Changing a nanobody against an AraC-type arabinose-binding domain

The target is an AraC-type arabinose-binding/dimerisation domain-containing protein from Paenibacillaceae.

Target sequence: MKLFNLESHLHEKDKYMAPLTAFEKTKVVQIQLTAGNGIPDHMANADLLIVVQKGIVVFEVAGERVELTPSQMLYMEPKEQHSLQAVDDVELLLIRVER

Starting nanobody, numbered sequentially along the chain: EVQLLESGGGLVQAGDSLRLSCAASGRTSRIATMGWFRQAPGKEREFVAAINLLIDITYYADSVKGRFTISRDNAKNTVYLQMNSLKPEDTAIYYCAAERDFYYGDYYRPSDFDYWGQGTQVTVSS

The two are predicted to dock like this:
């Protein structure tokens, strides 16, 4: 059993991204952005799940905009183009599963 | 704690292609970004390309966009730089670099990278 404490780094960084854990074909990544910051358009060759811990982030996926809150989870298929921009300070987890 | 080993450099003619490799060893699980810098004689080390290993986003200097491609092989902890349509201006020592634990918004500064290889020479004759 492993317990992960999810701490904010936004008091010292505008953007934070680090691996939290990995097993088999799965990698869990912490991503944190101060309001107005984002990650430009890109794609991954993996299934992606996004869970928001705190804040609101807007994703643009294949030209479609989605506002993601802590009460929602986003799934993206491999090679779907996407970008994201924080509306307020956001803390999220990215779970990527390689096929 | 992380070691980077470049290979694939050499002497080629303008218009040729080369593929550089950078193998990472040691405590690589914390590496977030790997990339390439180059240094021509009498010039400062300049950014060429980088890939974020956590989300697969890539960055390129304007001077190499459309000609160079950075990619990776997770099974081998290896990053590649495919260099097409080489020009004499691409002549330089190419350095592999790695950054741990952070996503920086500015991938264009050597000071943002923690680990460096010894470099591999690329020479492009006219």
């Amino acid at each position: 059993m492993k317990l992960f404490n999810l701490e904010s780094h936004l008091h010292e960084k505008d953007k934070y991204m680090a691996p939290l854990t990995a097993f088999e074909k799965t990698k869990v990544v912490q991503i944190q952005l101060t309001a107005g910051n984002g990650i430009p358009d890109h794609m991954a060759n993996a299934d992606l799940l996004i869970v928001v811990q705190k804040g609101i982030v807007v994703f643009e996926v294949a030209g479609e905009r989605v506002e993601l809150t802590p009460s929602q989870m986003l799934y993206m298929e491999p090679k779907e183009q996407h970008s994201l921009q924080a509306v307020d300070d956001v803390e999220l987890l990215l779970i990527r599963v390689e096929r | 704690e992380v070691q980077l080993l470049e290979s694939g450099g050499g002497l080629v003619q303008a218009g040729d292609s080369l593929r550089l490799s950078c193998a990472a060893s040691g405590r690589t699980s914390r590496i977030a970004t790997m990339g390439w810098f180059r240094q021509a004689p009498g010039k400062e080390r300049e950014f060429v390309a980088a890939i974020n290993l956590l989300i697969d986003i890539t960055y390129y200097a304007d001077s190499v966009k459309g000609r160079f491609t950075i990619s990776r092989d997770n099974a081998k902890n290896t990053v590649y730089l495919q260099m097409n349509s080489l020009k004499p201006e691409d002549t330089a020592i190419y350095y592999c670099a790695a950054e741990r634990d952070f996503y920086y918004g500015d991938y264009y500064r050597p000071s943002d990278f923690d680990y460096w290889g010894q470099g591999t020479q690329v020479t492009v004759s006219s």

All structures and outcomes here are computed from models, not measured.

What happens when the binder takes Y59R in CDR2 and D101Y in CDR3? Y59 has no steady target contact, while D101 grazes the target's Y16, M17 and A18. The variant is a poorer predicted binder than the start, which remains the running best. No reliable pose emerges. Tyrosine may be too bulky beside that target strand, but the arginine could also be responsible.

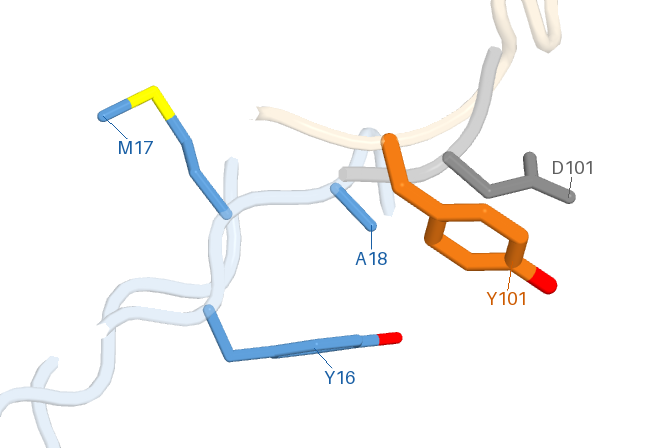
D101Y beside target Y16, M17 and A18, with the old side chain gray, the new one orange and the target's residues blue. In every panel, a dashed line is a polar contact in that particular model; a bond that most other predictions lack is treated as absent in the text.

How does I57F fare together with D101T? The binder's I57, in CDR2, rests against P40 and H42 in a target loop, and D101 lies lightly against the Y16 strand. Predicted affinity is much lower, and the model cannot place the binder with confidence. A rigid phenyl ring may crowd the loop that isoleucine fits, though this pair does not separate the two effects.

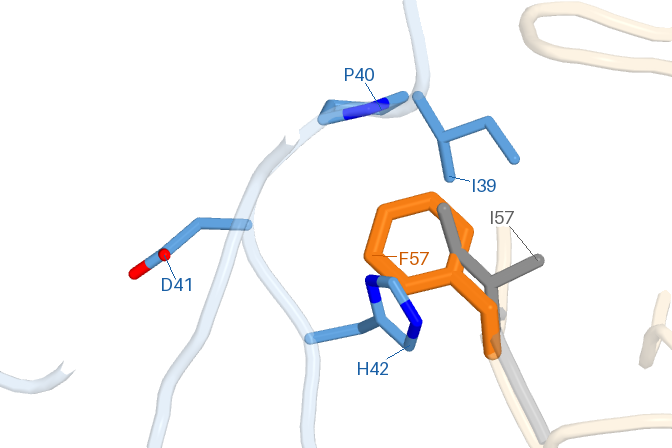
I57F laid onto the earlier design's pose, near target I39, P40, D41 and H42.

What if D101T is paired with Y59N, replacing the lightly touching aspartate and a tyrosine with no steady contact? Predicted affinity is about the same, and the start stays the running best. N59 also makes no steady contact, while T101 packs against target Y16. The binder's F102 gives up its own packing on Y16 and gains a backbone hydrogen bond to M17, so gains and losses may cancel. Threonine is tolerable here, which casts more suspicion on I57F in the previous variant.

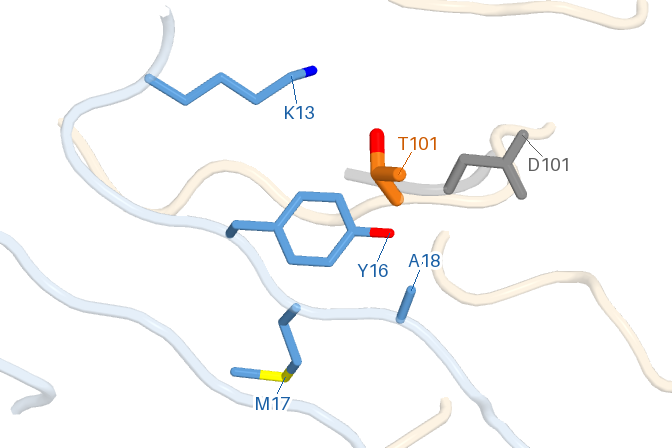
D101T with target K13, Y16, M17 and A18.

What follows from I57S and F102D, which put polar side chains in place of the binder's contacts with P40 and H42 and with K13 and Y16? The variant performs about as well as the start in silico and is not kept. It adopts a different pose, in which S57 only brushes M17, while D102 packs on A44 and forms a salt bridge with target R96. The tie therefore says little about whether these residues would suit the original pose.

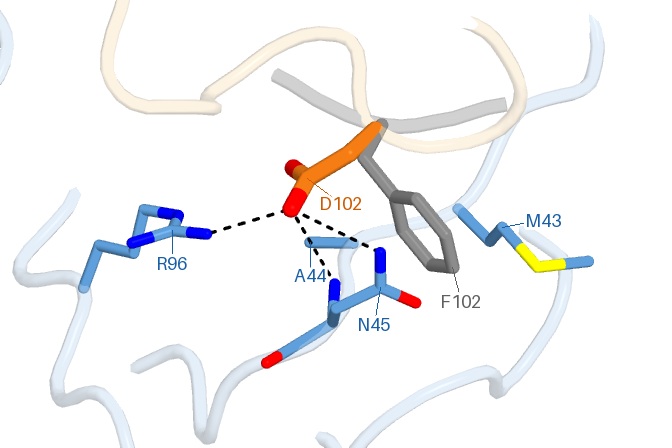
F102D near target M43, A44, N45 and R96, with the old binder laid onto the new pose.

What is the effect of L54E with Y59L? The binder's L54, in CDR2, packs against M17, A18, P19 and V29, and its backbone hydrogen-bonds to R96, whereas Y59 has no steady partner. The pair is expected to reduce affinity, and it yields no dependable pose. Glutamate would put a charge on a nonpolar patch, a likely cost, although Y59L may contribute.

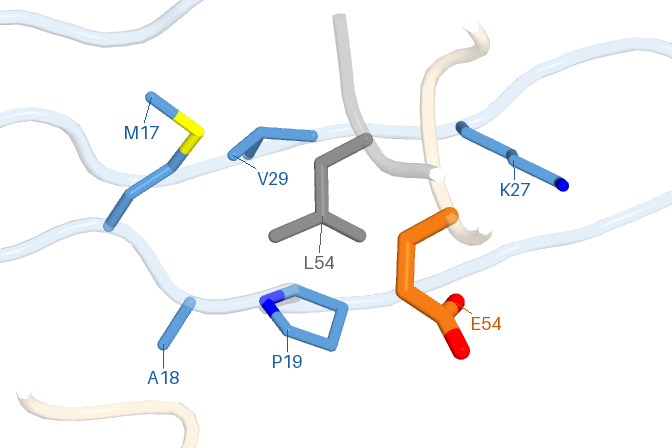
L54E with target M17, A18, P19, K27 and V29.

How do L54P and D101L compare with the start, given leucine's seat on that patch and aspartate's light touch on Y16, M17 and A18? This is a much poorer predicted binder, with no trustworthy pose. Proline is nonpolar, but it has less reach than leucine and constrains the backbone, which could disturb the hydrogen bond to R96. The part played by L101 is unknown.

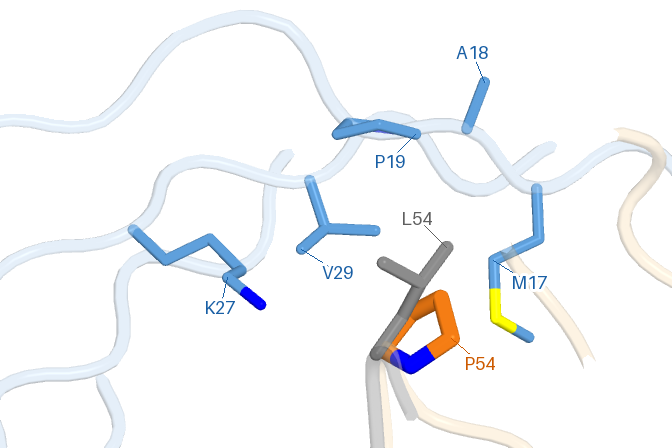
L54P laid onto the earlier design's pose, by target M17, A18, P19, K27 and V29.

What comes of F102R and Y103D in CDR3, where F102 packs on target K13 and Y16, and Y103 on K15 and M17? The changes are expected to make little difference and are not carried forward. R102 only skims M17, D103 lies against K13, and the binder's Y104 now packs on M17. The loop seems able to redistribute its contacts, which may offset the loss of both rings.

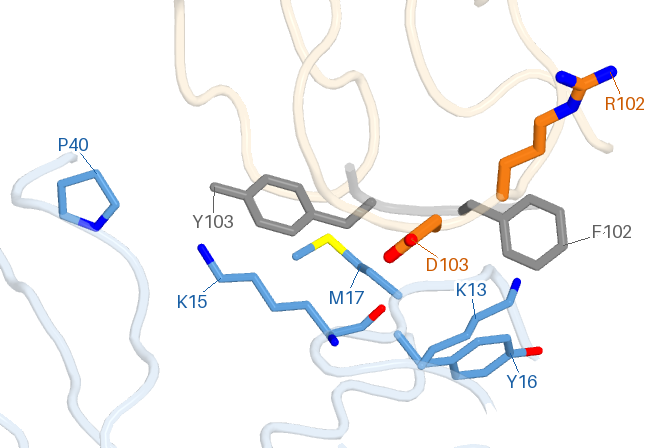
F102R and Y103D with target K13, K15, Y16, M17 and P40.

What about S29I with L54F? The binder's S29, in CDR1, just reaches P19, and L54 covers the patch around M17 and V29. The variant underperforms badly in silico and has no confident placement. Phenylalanine preserves the nonpolar character, so shape may matter as well at position 54, though S29I cannot be cleared.

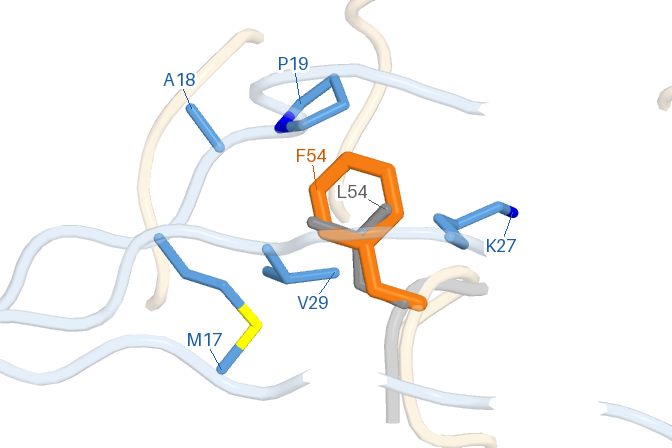
L54F with target M17, A18, P19, K27 and V29.

How does the binder respond to D101A and G105D, when D101 grazes Y16, M17 and A18, and G105 grazes K15? Predicted affinity is higher, and this variant becomes the running best with both changes. A101 keeps the same light contacts, while D105 packs against K15 and forms a salt bridge with it. That charge pair may help, as may removing a carboxylate from beside largely nonpolar residues, but neither change is tested alone.

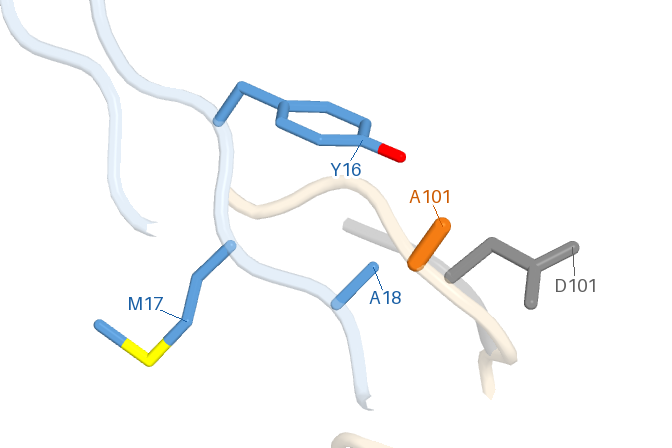
D101A with target Y16, M17 and A18.

What do I55V and D56N do to this design? In CDR2, I55 packs on target M17 and I39, and D56 forms a salt bridge with R96. They are expected to hurt substantially, and the model finds no convincing pose. Both look conservative, yet valine shortens the nonpolar contact and asparagine removes the charge that pairs with arginine. Either loss could explain the result.

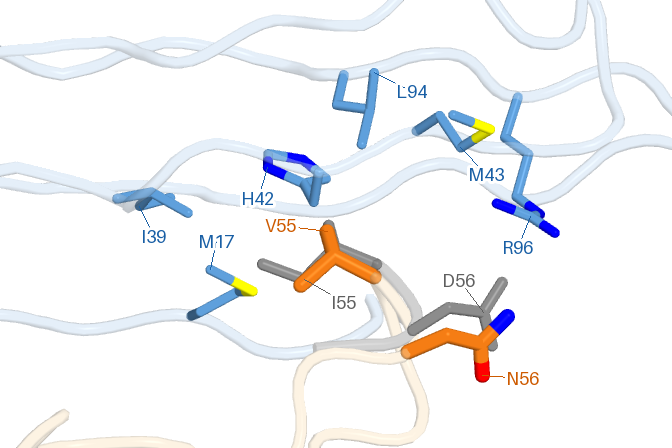
I55V and D56N with target M17, I39, H42, M43, L94 and R96.

How does L54I fare with I55W, at the neighbouring binder positions that cover M17, A18, P19, V29 and I39? Predicted affinity is far lower than for the running best, and the pose is unresolved. Isoleucine branches closer to the backbone than leucine, and tryptophan is much larger than isoleucine. A close fit here probably cannot absorb one or both differences.

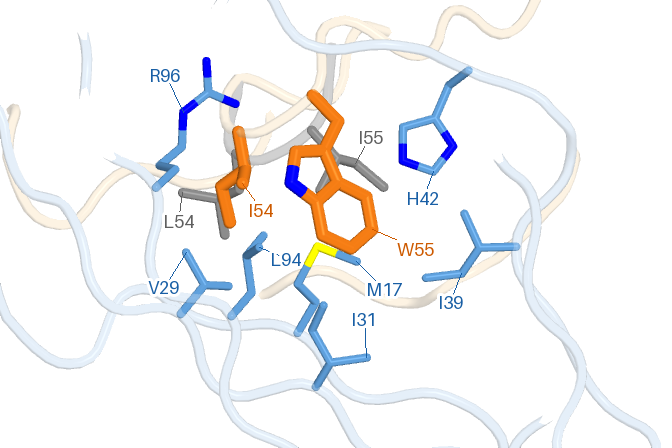
L54I and I55W laid onto the earlier design's pose, among target M17, V29, I31, I39, H42, L94 and R96.

What results from L54H and D105L, which replace the leucine on the nonpolar patch and the aspartate paired with K15? The variant is a far poorer predicted binder and cannot be placed reliably. Histidine brings a polar ring to the patch, and leucine cannot form a salt bridge. The other variants at position 54 make histidine the likelier cause, without proving it.

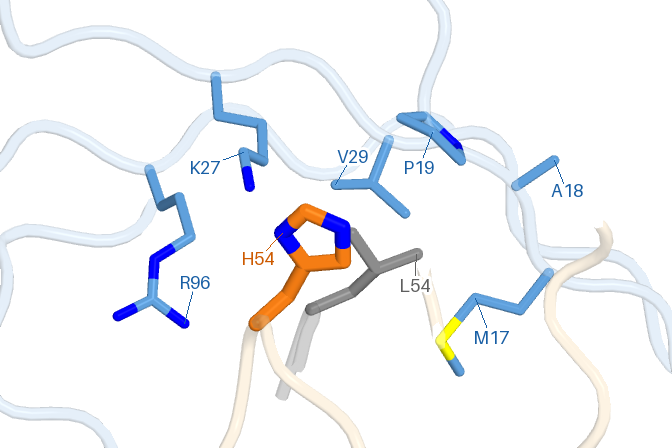
L54H laid onto the earlier design's pose, by target M17, A18, P19, K27, V29 and R96.

What if R30G accompanies L54E? In the running best, the CDR1 residue R30 touches P19 only lightly, while L54 keeps its packing and its backbone bond to R96. The pair is expected to reduce affinity sharply, again with no credible pose. Glutamate at 54 has now fared poorly with different partners, consistent with a patch that disfavors charge, though glycine could also loosen CDR1.

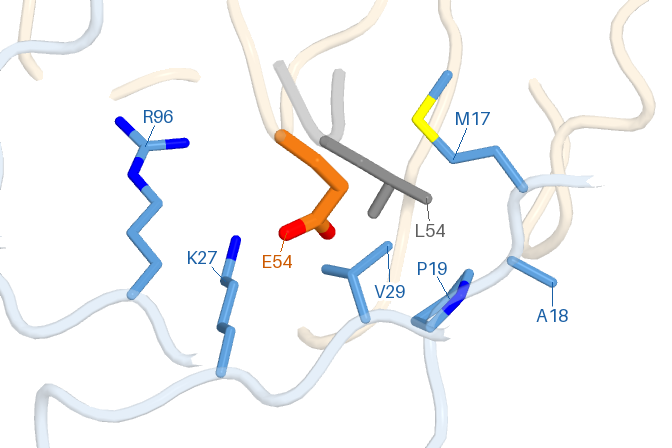
L54E with target M17, A18, P19, K27, V29 and R96.

What happens with Y104G and D112M, at CDR3 positions that have no steady target contact in the running best? The variant outperforms that design by a wide margin in silico and replaces it, so both changes are kept. G104 brushes K15, M112 has no steady contact, and A101 now packs on Y16. D105 loses both its packing and its salt bridge with K15, so that pairing appears dispensable. These contacts do not explain so large a gain; glycine may let the loop settle differently, or M112 may act indirectly.

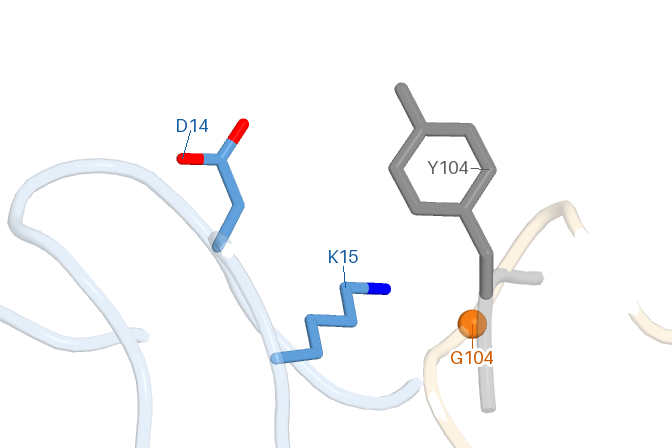
Y104G beside target D14 and K15.

How do I31L and I55L fare, when the binder's I31 in CDR1 grazes P19 and its I55 packs on M17 and I39? Predicted affinity is lower, and the running best stands. L31 still grazes P19, and L55 keeps its contacts and adds H42. However, D56 loses its salt bridge with R96, and an unfavorable approach of the binder's R72 to R96 also disappears. Leucine's different branching may shift CDR2, with the lost bridge outweighing the gains, although I31L could contribute.

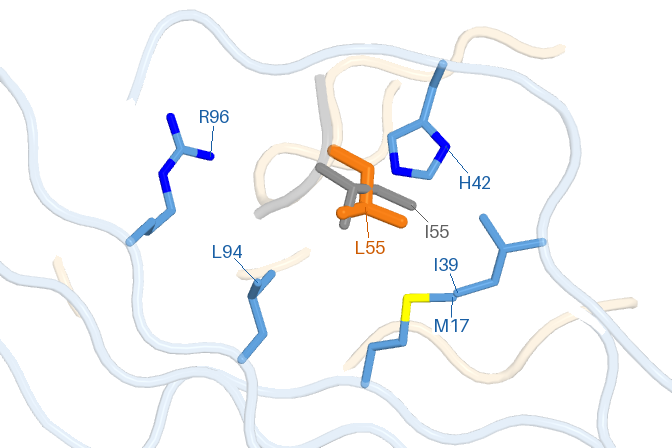
I55L with target M17, I39, H42, L94 and R96.

What is the effect of T33I and Y103R? T33, in CDR1, has no steady target contact, and Y103 by now packs on K13 and Y16. The pair is expected to enhance affinity and gives a new running best. I33 makes no steady contact, while R103 retains tyrosine's packing and adds a salt bridge to E12. G104 gains a backbone hydrogen bond with K15, and D105 regains its salt bridge there. Arginine plausibly suits the site because its long chain can pack while its charged tip reaches the glutamate, but an indirect effect of T33I remains possible.

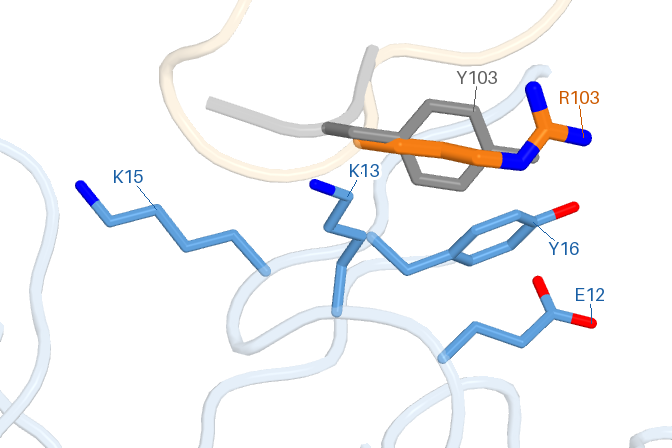
Y103R with target E12, K13, K15 and Y16.

That variant is the best overall, a far better predicted binder than the start, with a confidently modelled interface. It carries T33I, D101A, Y103R, Y104G, G105D and D112M.

Final sequence: EVQLLESGGGLVQAGDSLRLSCAASGRTSRIAIMGWFRQAPGKEREFVAAINLLIDITYYADSVKGRFTISRDNAKNTVYLQMNSLKPEDTAIYYCAAERAFRGDDYYRPSMFDYWGQGTQVTVSS

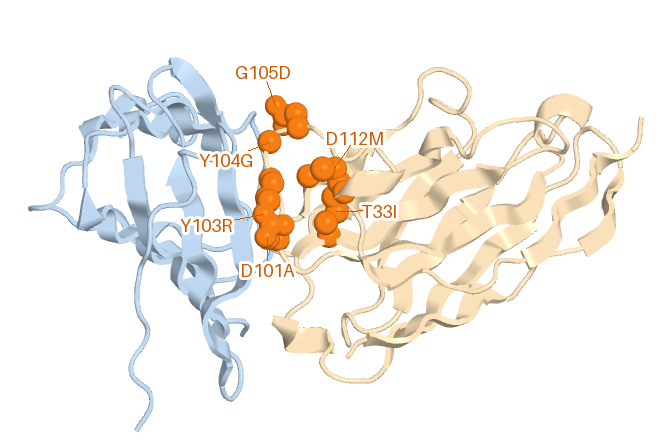
The whole final complex, with the target pale blue, the binder pale orange and the side chains that differ from the start as orange spheres.

Against this target, the predictions favor an intact CDR2: L54 on the patch of M17, A18, P19 and V29, I55 on M17 and I39, an acidic D56 facing R96, and I57 against P40 and H42. Every variant altering 54, 55 or 56 fares worse, so charge, rings and even similar aliphatic residues are best avoided at 54, as are changes of size or branching at 55 and loss of charge at 56. A phenyl ring at 57 also looks risky. Since all changes come in pairs, these individual preferences are inferences.

CDR3 has more freedom along the target's E12 to M17 stretch. There the predictions favor a small residue at 101 against Y16, with tyrosine and leucine appearing only in poorer variants. F102 packs on M17, and its backbone and that of G104 hydrogen-bond to M17 and K15, respectively. Complementary charges complete the modelled interface, with the binder's R103 facing E12, D105 facing K15 and D106 facing K13.